The target was a glycosyltransferase family 1 protein from Chloroflexota. The site addressed by the binder was a largely helical patch and its neighbouring loops, with a mixture of nonpolar, polar and charged side chains.

Target sequence: MEMIKVNVLTEYKSPNSAAFNLPLISYKHDLKDVGIDIKIIYKISSDIFNCDVLFINSKFFRKDWGEDGAEVFSFLNQAKSKTNYVAWFDITDSTGTCQFQVLPYVDKYYKSQLLKDRNLYTQKMYGSRIYTDYYYKSNSVTDEEPLYSDIDFNIEYLDKLRVSWNSGLGHYSQSLIGDMRKNVYRNSGRMLSMEIPHSWVSPNLDREIDFSARFGISYKRQTVRYQREQIKKLIPEISGLSKLTRKKYFSELSKSKLMIAPFGFGEITLREFEGFISGCLILKPNMQHIETWPNFYLSNKTIIEHEWDLSDFIEKLENCYTEYSDYLDVARNGQNVYKKYVNPLTGAELFVERIVAILSDIKDGISAED

Starting sequence of the 72-residue minibinder: SIAKKLVKSLFPSLKEFENYVKEEGDVEPKEIRDFLELLAEILIELLKEVKREGNGEEVFKFFIEEYEKFLQ

The two are predicted to dock like this:
Amino acid sequence: MEMIKVNVLTEYKSPNSAAFNLPLISYKHDLKDVGIDIKIIYKISSDIFNCDVLFINSKFFRKDWGEDGAEVFSFLNQAKSKTNYVAWFDITDSTGTCQFQVLPYVDKYYKSQLLKDRNLYTQKMYGSRIYTDYYYKSNSVTDEEPLYSDIDFNIEYLDKLRVSWNSGLGHYSQSLIGDMRKNVYRNSGRMLSMEIPHSWVSPNLDREIDFSARFGISYKRQTVRYQREQIKKLIPEISGLSKLTRKKYFSELSKSKLMIAPFGFGEITLREFEGFISGCLILKPNMQHIETWPNFYLSNKTIIEHEWDLSDFIEKLENCYTEYSDYLDVARNGQNVYKKYVNPLTGAELFVERIVAILSDIKDGISAED
Amino acid sequence: SIAKKLVKSLFPSLKEFENYVKEEGDVEPKEIRDFLELLAEILIELLKEVKREGNGEEVFKFFIEEYEKFLQ
Repeated sequence: MEMIKVNVLTEYKSPNSAAFNLPLISYKHDLKDVGIDIKIIYKISSDIFNCDVLFINSKFFRKDWGEDGAEVFSFLNQAKSKTNYVAWFDITDSTGTCQFQVLPYVDKYYKSQLLKDRNLYTQKMYGSRIYTDYYYKSNSVTDEEPLYSDIDFNIEYLDKLRVSWNSGLGHYSQSLIGDMRKNVYRNSGRMLSMEIPHSWVSPNLDREIDFSARFGISYKRQTVRYQREQIKKLIPEISGLSKLTRKKYFSELSKSKLMIAPFGFGEITLREFEGFISGCLILKPNMQHIETWPNFYLSNKTIIEHEWDLSDFIEKLENCYTEYSDYLDVARNGQNVYKKYVNPLTGAELFVERIVAILSDIKDGISAED
Repeated sequence: SIAKKLVKSLFPSLKEFENYVKEEGDVEPKEIRDFLELLAEILIELLKEVKREGNGEEVFKFFIEEYEKFLQ
């Protein structure tokens, strides 16, 4: 395979950017072994367009949308004229938060998670998210400063949308020192040695705690907060009343049969990955609208799903911990799939295959137009 | 500079771990080893960046300034 030069315009301060950058940096040598030369770039320089493919992390421009985005569009126009292939990587939290104004300027638009039905992007959604719009419509939940999804874009550009990779491939912390390691990167731009999950606890029948529910509810946007508040009302008050220290939290998880993992600002949260590491059965709101890779959210195979209206929540919750032995294989499957993708050997191979597929798709999608 | 940013990570990390040890009271040997490894990695990266940037005197002066803040 000929050497393909990929420049990645990115930043390291946001948690989403650190998660996005981690596999690119960690597997850089594995990528180079198959002919892909990744260069991570944190500032625009004269050399930025000296590549075969330019990847752009959406968060690099997160503060540059003022004045109608003039600086962003100026950069994209230069990229379009000076670079053979340009790919935008939307790494925001949800399927609904997008920067579709860039679609005319890029060859492909990658997102960590997409709505399976792309036509839903033409619908104006309250709170920009399909689940916040659901609660607005079904329960009259409103936000003090309401936002709607932007539907002012050419629908033909929706066929540029592709899935990048799940943020679950990112860097995790199970300890104070792990948090410090991430903070060194986020403050300095220098990634230390790869942090991998290291405290795996096998699912087992000896778990003494029925469920863990340590998720917070302190979102300012009511439509984001609503699901978590309703779940908290349905569970015993003793569970999840206060935050634990990180050490106590993971100790609790290792002794818990299941973890309740509701949505946050996005459908994918760090909670489910902490649960997989700890060997918990994951109880999560229905994920059927999402396309992502890897897909860790296979109903009744890797996770247990409940409906967004919570009509089946108590039944699902109680069945999971009272009949826990029937769900042990689901917990094992979830942990094993996640472990495979974050293992430094198998995970490297799978990530390299993903990048090869992404690069092939970018080139194929453009060859017909010359 | 990256070198100065690495220095800025070093002493707050020391302080945060010192506070953790005081708060927990029962810190496992593995946690201590992991912290020492973090410090070593920061120092190794700092050395690499000082060599690349060629600004050792400036970075050392900054290091002393951050160390003095840490002692307060």

None of these binders was made or assayed, and all structures and effects on binding were computed predictions.

The starting binder met the target through its first two helices, which lay against the stretch from target Leu176 to Ser193 and also reached target Lys247. Each trial applied a set of substitutions to the best design so far, termed the parent sequence, and was compared with it. Substitutions always refer to the binder.

Trial 1 introduced L38Q+E45H, and predicted binding was greatly reduced. In the second helix of the parent, Leu38 had rested against target Ile177, Met180 and Arg181, while Glu45 had formed a salt bridge with target Arg190. The variant could not be placed reliably on the target. A polar amide probably suited the largely nonpolar surroundings of position 38 poorly, although its effect could not be separated from that of removing the acid.

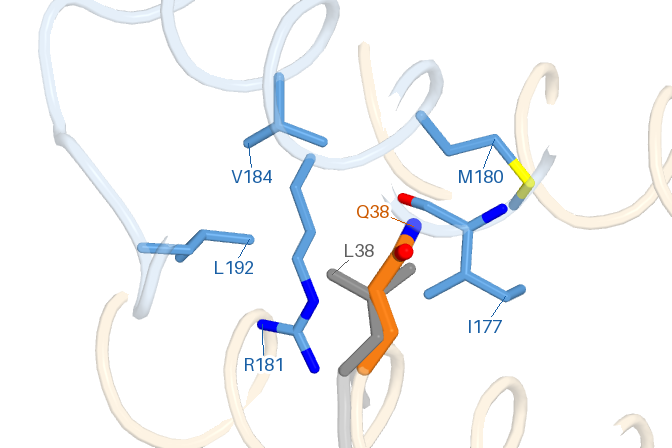
L38Q is shown with the old side chain in gray, the new one in orange, and target Ile177, Met180, Arg181, Val184 and Leu192 in blue. Each close-up shows one of several predicted models, with close polar atoms joined by dashes; the text goes by what most predictions agree on, which may be fewer bonds.

In trial 2, Y20L+E45S was inferior by the score. Leucine at position 20, in the first helix, kept the contact that tyrosine had made with target Leu176. Serine at position 45 lost the salt bridge and only grazed target Arg190 and Leu192. Either smaller side chain may have covered the target surface less well.

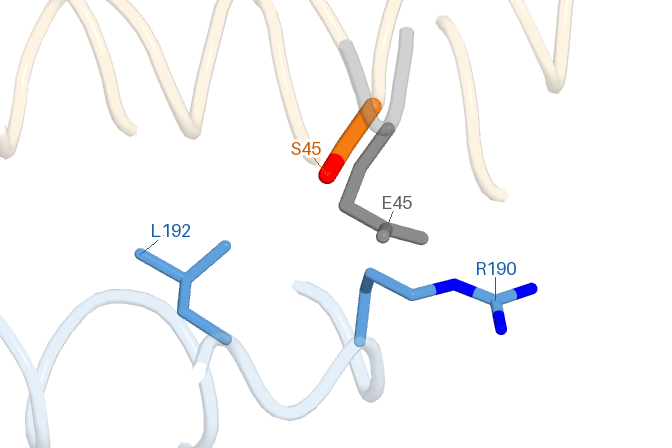
E45S is shown beside target Arg190 and Leu192.

Trial 3 tested I2V+D34S, which the model judged more likely to bind. Near the binder's amino terminus, Val2 lay against target Arg190 as isoleucine had. In the second helix, Asp34 had pressed against target Ile177, whereas Ser34 made only slight contact with that residue and target Arg181. Removing a charge from beside a hydrophobic side chain may have helped, but the contacts offered no clear explanation. Binder Glu45 even lost its salt bridge to target Arg190, suggesting that this pair was dispensable. Both substitutions entered the parent sequence.

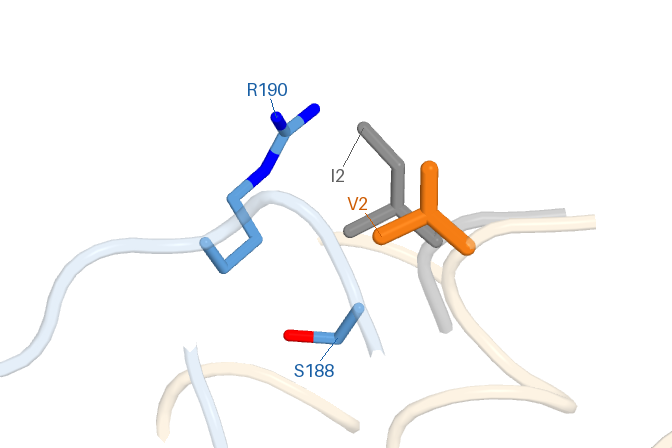
I2V is shown with target Ser188 and Arg190.

With E16R+E37D+L38F in trial 4, predicted binding was improved. Binder Phe38 retained the contacts of leucine and extended to target Val184 and Leu192, consistent with a larger ring filling the nonpolar patch more completely. In the first helix, Arg16 stayed against target Leu176 and Met180 and gained a salt bridge to target Asp179, despite approaching the like charge of target Arg246. Position 37 only brushed target Arg181 with either acid, and binder Glu41 lost a hydrogen bond to the backbone of target Ser193. No substitution was tested alone, and all three were carried forward.

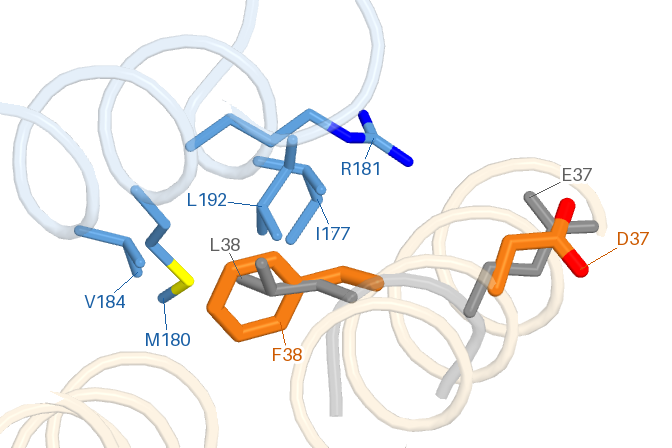
L38F and E37D are shown with target Ile177, Met180, Arg181, Val184 and Leu192.

Trial 5, S13N+R16E+Y67R, left predicted binding essentially unchanged. In the first helix, Asn13 made fuller contact with target Met180 than serine had, while binder Ser9 lost contact with target Val184. Position 67, in the third helix, had no lasting contact before or after. Restoring Glu16 removed the salt bridge to target Asp179 but preserved packing against target Leu176 and Met180. The bridge therefore seemed to contribute little, unless the other changes offset its loss. The parent sequence was retained.

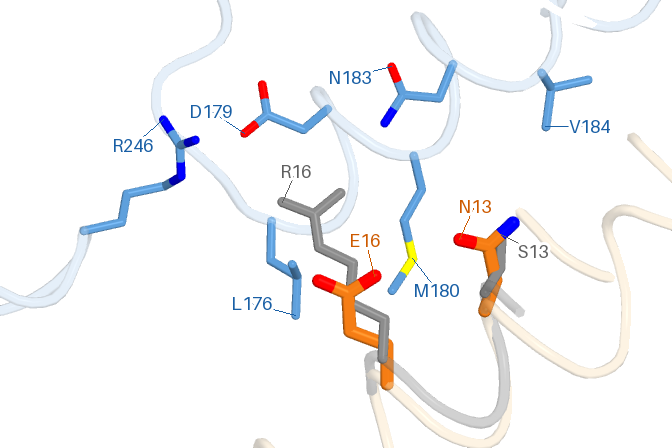
R16E and S13N are shown with target Leu176, Asp179, Met180, Asn183, Val184 and Arg246.

The variant in trial 6, S13V+F17I+E24W, was less likely to bind, by the model. All three positions lay in the first helix. Val13 settled against target Met180, and Trp24 added target Lys248 to the existing contact with target Lys247. Binder Phe17 had contacted target Ile177, but Ile17 met target Met180 instead. Although some contacts formed elsewhere, binder Arg16 no longer packed against target Leu176 or Asp179, and binder Phe38 lost target Val184. Removing the ring at position 17 may have disturbed the seating of the helices.

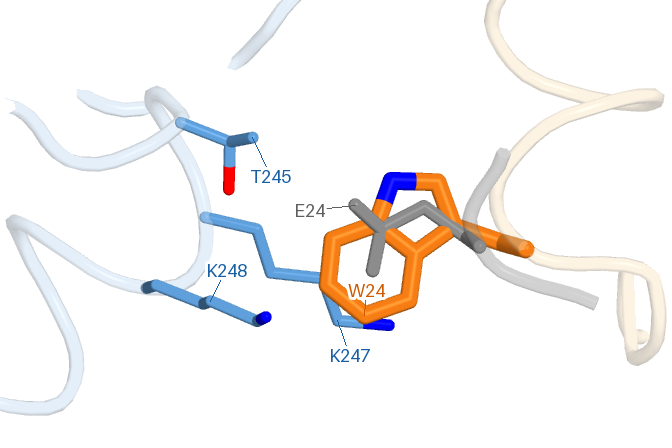
E24W is shown near target Thr245, Lys247 and Lys248.

Trial 7 combined R16H+E24D+D37N and was markedly inferior by the score. Binder His16 kept contact with target Leu176 and Met180 but lacked the salt bridge to target Asp179. Binder Asp24 gained a salt bridge to target Lys247, and Asn37 gave up a marginal contact with target Arg181. These modest changes did not explain so large a decline, particularly as losing the Asp179 bridge had been tolerated in trial 5.

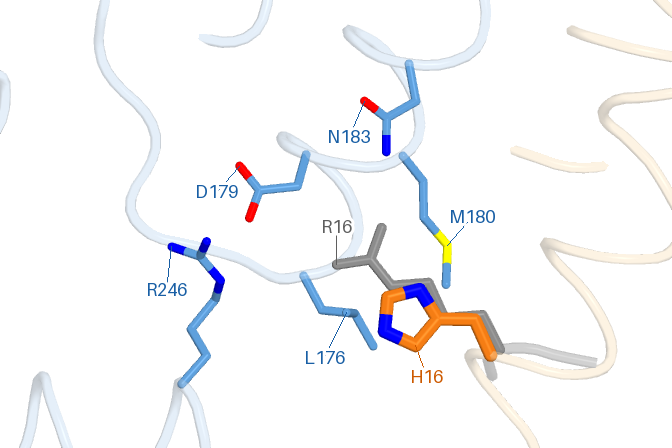
R16H is shown with target Leu176, Asp179, Met180, Asn183 and Arg246.

In trial 8, K5Y+F38M+E41H sharply reduced predicted binding. Binder Met38 did not reach target Val184 or Leu192 as phenylalanine had. One helical turn away, Glu41 had formed a salt bridge with target Arg181, a hydrogen bond with target Ser193 and a contact with target Leu192. His41 instead hydrogen-bonded to Arg181 and lay against target Met191. In the first helix, Tyr5 contacted target Asn187 and Ser188 but lost the lysine's hydrogen bond to target Tyr12. Thinner packing at position 38 and the missing charge at position 41 were plausible causes, despite a new salt bridge between binder Asp37 and target Arg181.

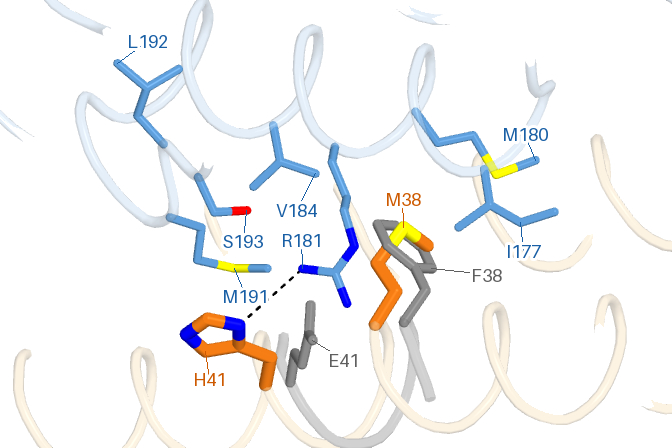
F38M and E41H are shown with target Ile177, Met180, Arg181, Val184, Met191, Leu192 and Ser193.

Trial 9 introduced F38Q+E41R+I42A, and the model found the variant far less likely to bind. No dependable bound arrangement emerged. In the parent, Phe38 and Ile42 had both covered target Val184, and Glu41 had paired with target Arg181. The substitutions stripped nonpolar surface from this face of the second helix and presumably set one arginine against another.

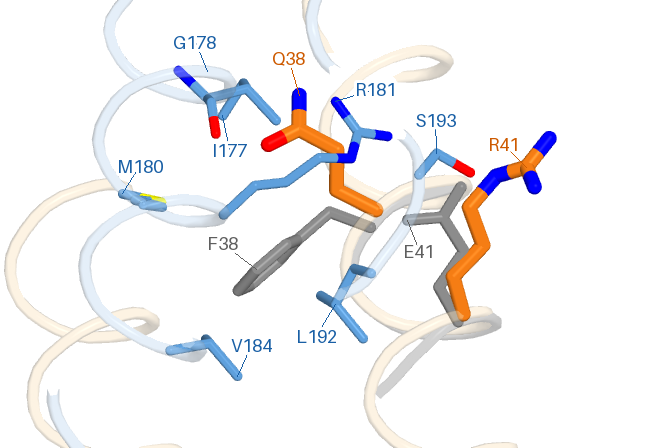
F38Q and E41R are superimposed on the parent's pose, with target Ile177, Met180, Arg181, Val184, Leu192 and Ser193.

For V2F+S13F+F38Q in trial 10, predicted binding was greatly reduced, and the binder's position was uncertain. Binder Val2 had only skimmed target Ser188 and Arg190, as had binder Ser13 with target Met180. Aromatic rings at these peripheral positions apparently could not replace the central one at position 38, and may have added crowding of their own.

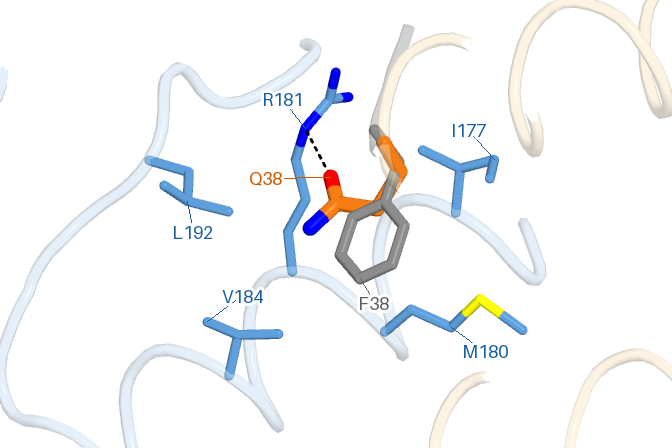
F38Q is shown among target Ile177, Met180, Arg181, Val184 and Leu192.

Trial 11 tested L6D+F17L+E41L, which was far inferior by the score and yielded no trustworthy complex. In the parent's first helix, Leu6 had lain against target Ser188 and Arg190, and Phe17 against target Ile177. The cost may have come from burying a charge at position 6, shrinking the side chain at position 17, or depriving target Arg181 of its acidic partner at position 41.

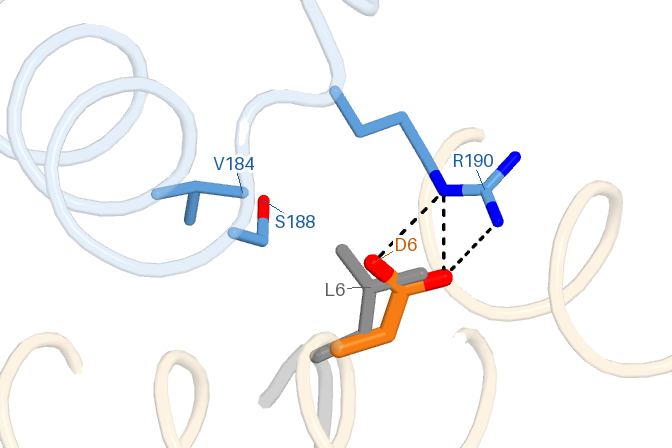
L6D is shown with target Val184, Ser188 and Arg190.

In trial 12, F38D+E41W made binding much less likely, by the model, and the new contacts could not be assigned with confidence. Aspartate put a charge where Phe38 had covered hydrophobic target residues, while tryptophan put a bulky neutral ring where Glu41 had paired with target Arg181. Both were probably mismatched to their surroundings.

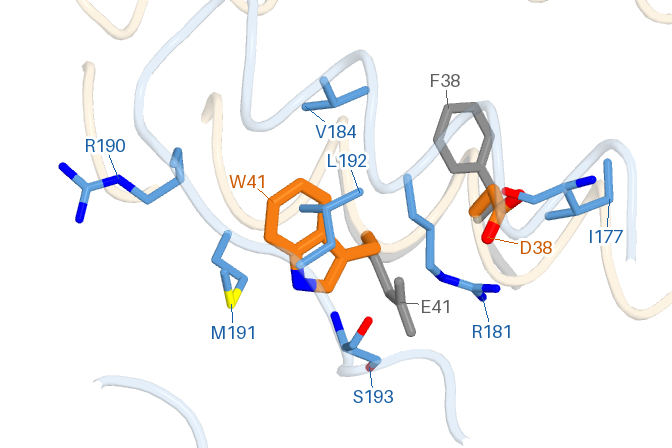
F38D and E41W are superimposed on the parent's pose, with target Ile177, Arg181, Val184 and Arg190 through Ser193.

Trial 13 introduced K5I+P12F+E41D, and predicted binding was improved. Binder Asp41 kept the salt bridge to target Arg181 and the contact with target Leu192, though not the hydrogen bond to target Ser193. Binder Ile5 lost the hydrogen bond to target Tyr12 but lay against target Asn187 as well as Ser188. Position 12 had no persistent target contact with either residue, so any benefit there may have come from relieving the first helix of a proline. Nearby, binder Ser13 gained packing against target Met180, while binder Ser9 and Arg16 lost packing against target Val184 and Asp179, respectively. The gain could not be assigned to one substitution, and all three were kept.

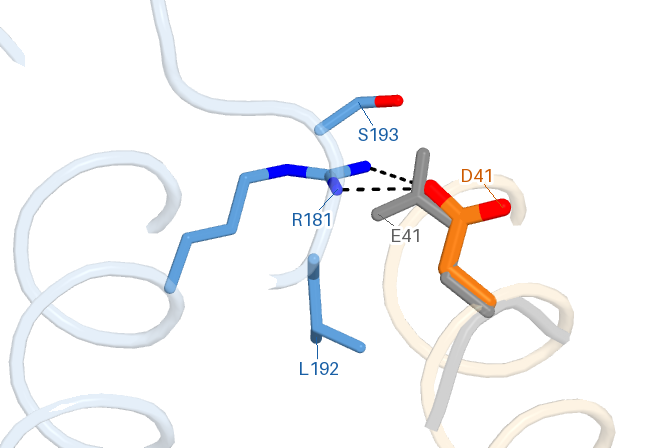
E41D is shown with target Arg181, Leu192 and Ser193.

The best design overall came from trial 13 and carried I2V+K5I+P12F+E16R+D34S+E37D+L38F+E41D. It was far superior to the starting binder by the score, and its interface was predicted with confidence.

Final sequence: SVAKILVKSLFFSLKRFENYVKEEGDVEPKEIRSFLDFLADILIELLKEVKREGNGEEVFKFFIEEYEKFLQ

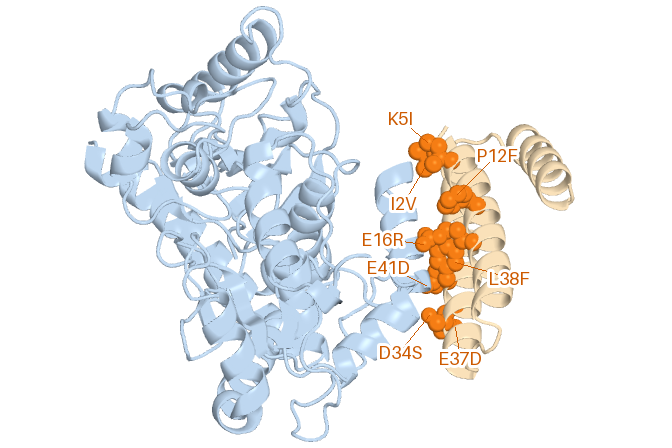
The final complex is shown with the target in pale blue, the binder in pale orange, and side chains that differ from the start as orange spheres.

Taken together, the predictions favored a hydrophobic face, spanning two helices, over target Leu176, Ile177, Met180, Val184 and Leu192. Binder Phe38 formed its center, supported by Phe17, Tyr20, Phe35 and Ile42, while the aliphatic Val2, Ile5 and Leu6 covered target Asn187, Ser188 and Arg190. They also favored an acid, either glutamate or aspartate, at position 41 opposite target Arg181. At the rim, binder Arg16, Glu31 and Glu49 paired with target Asp179, Lys247 and Arg190, respectively, although the first pair appeared replaceable and the other two were never varied. The changes to avoid, each seen only in combination with others, were a polar or charged residue at position 38, loss of the acid at position 41, replacement of the ring at position 17 or 38, and an acid at position 6.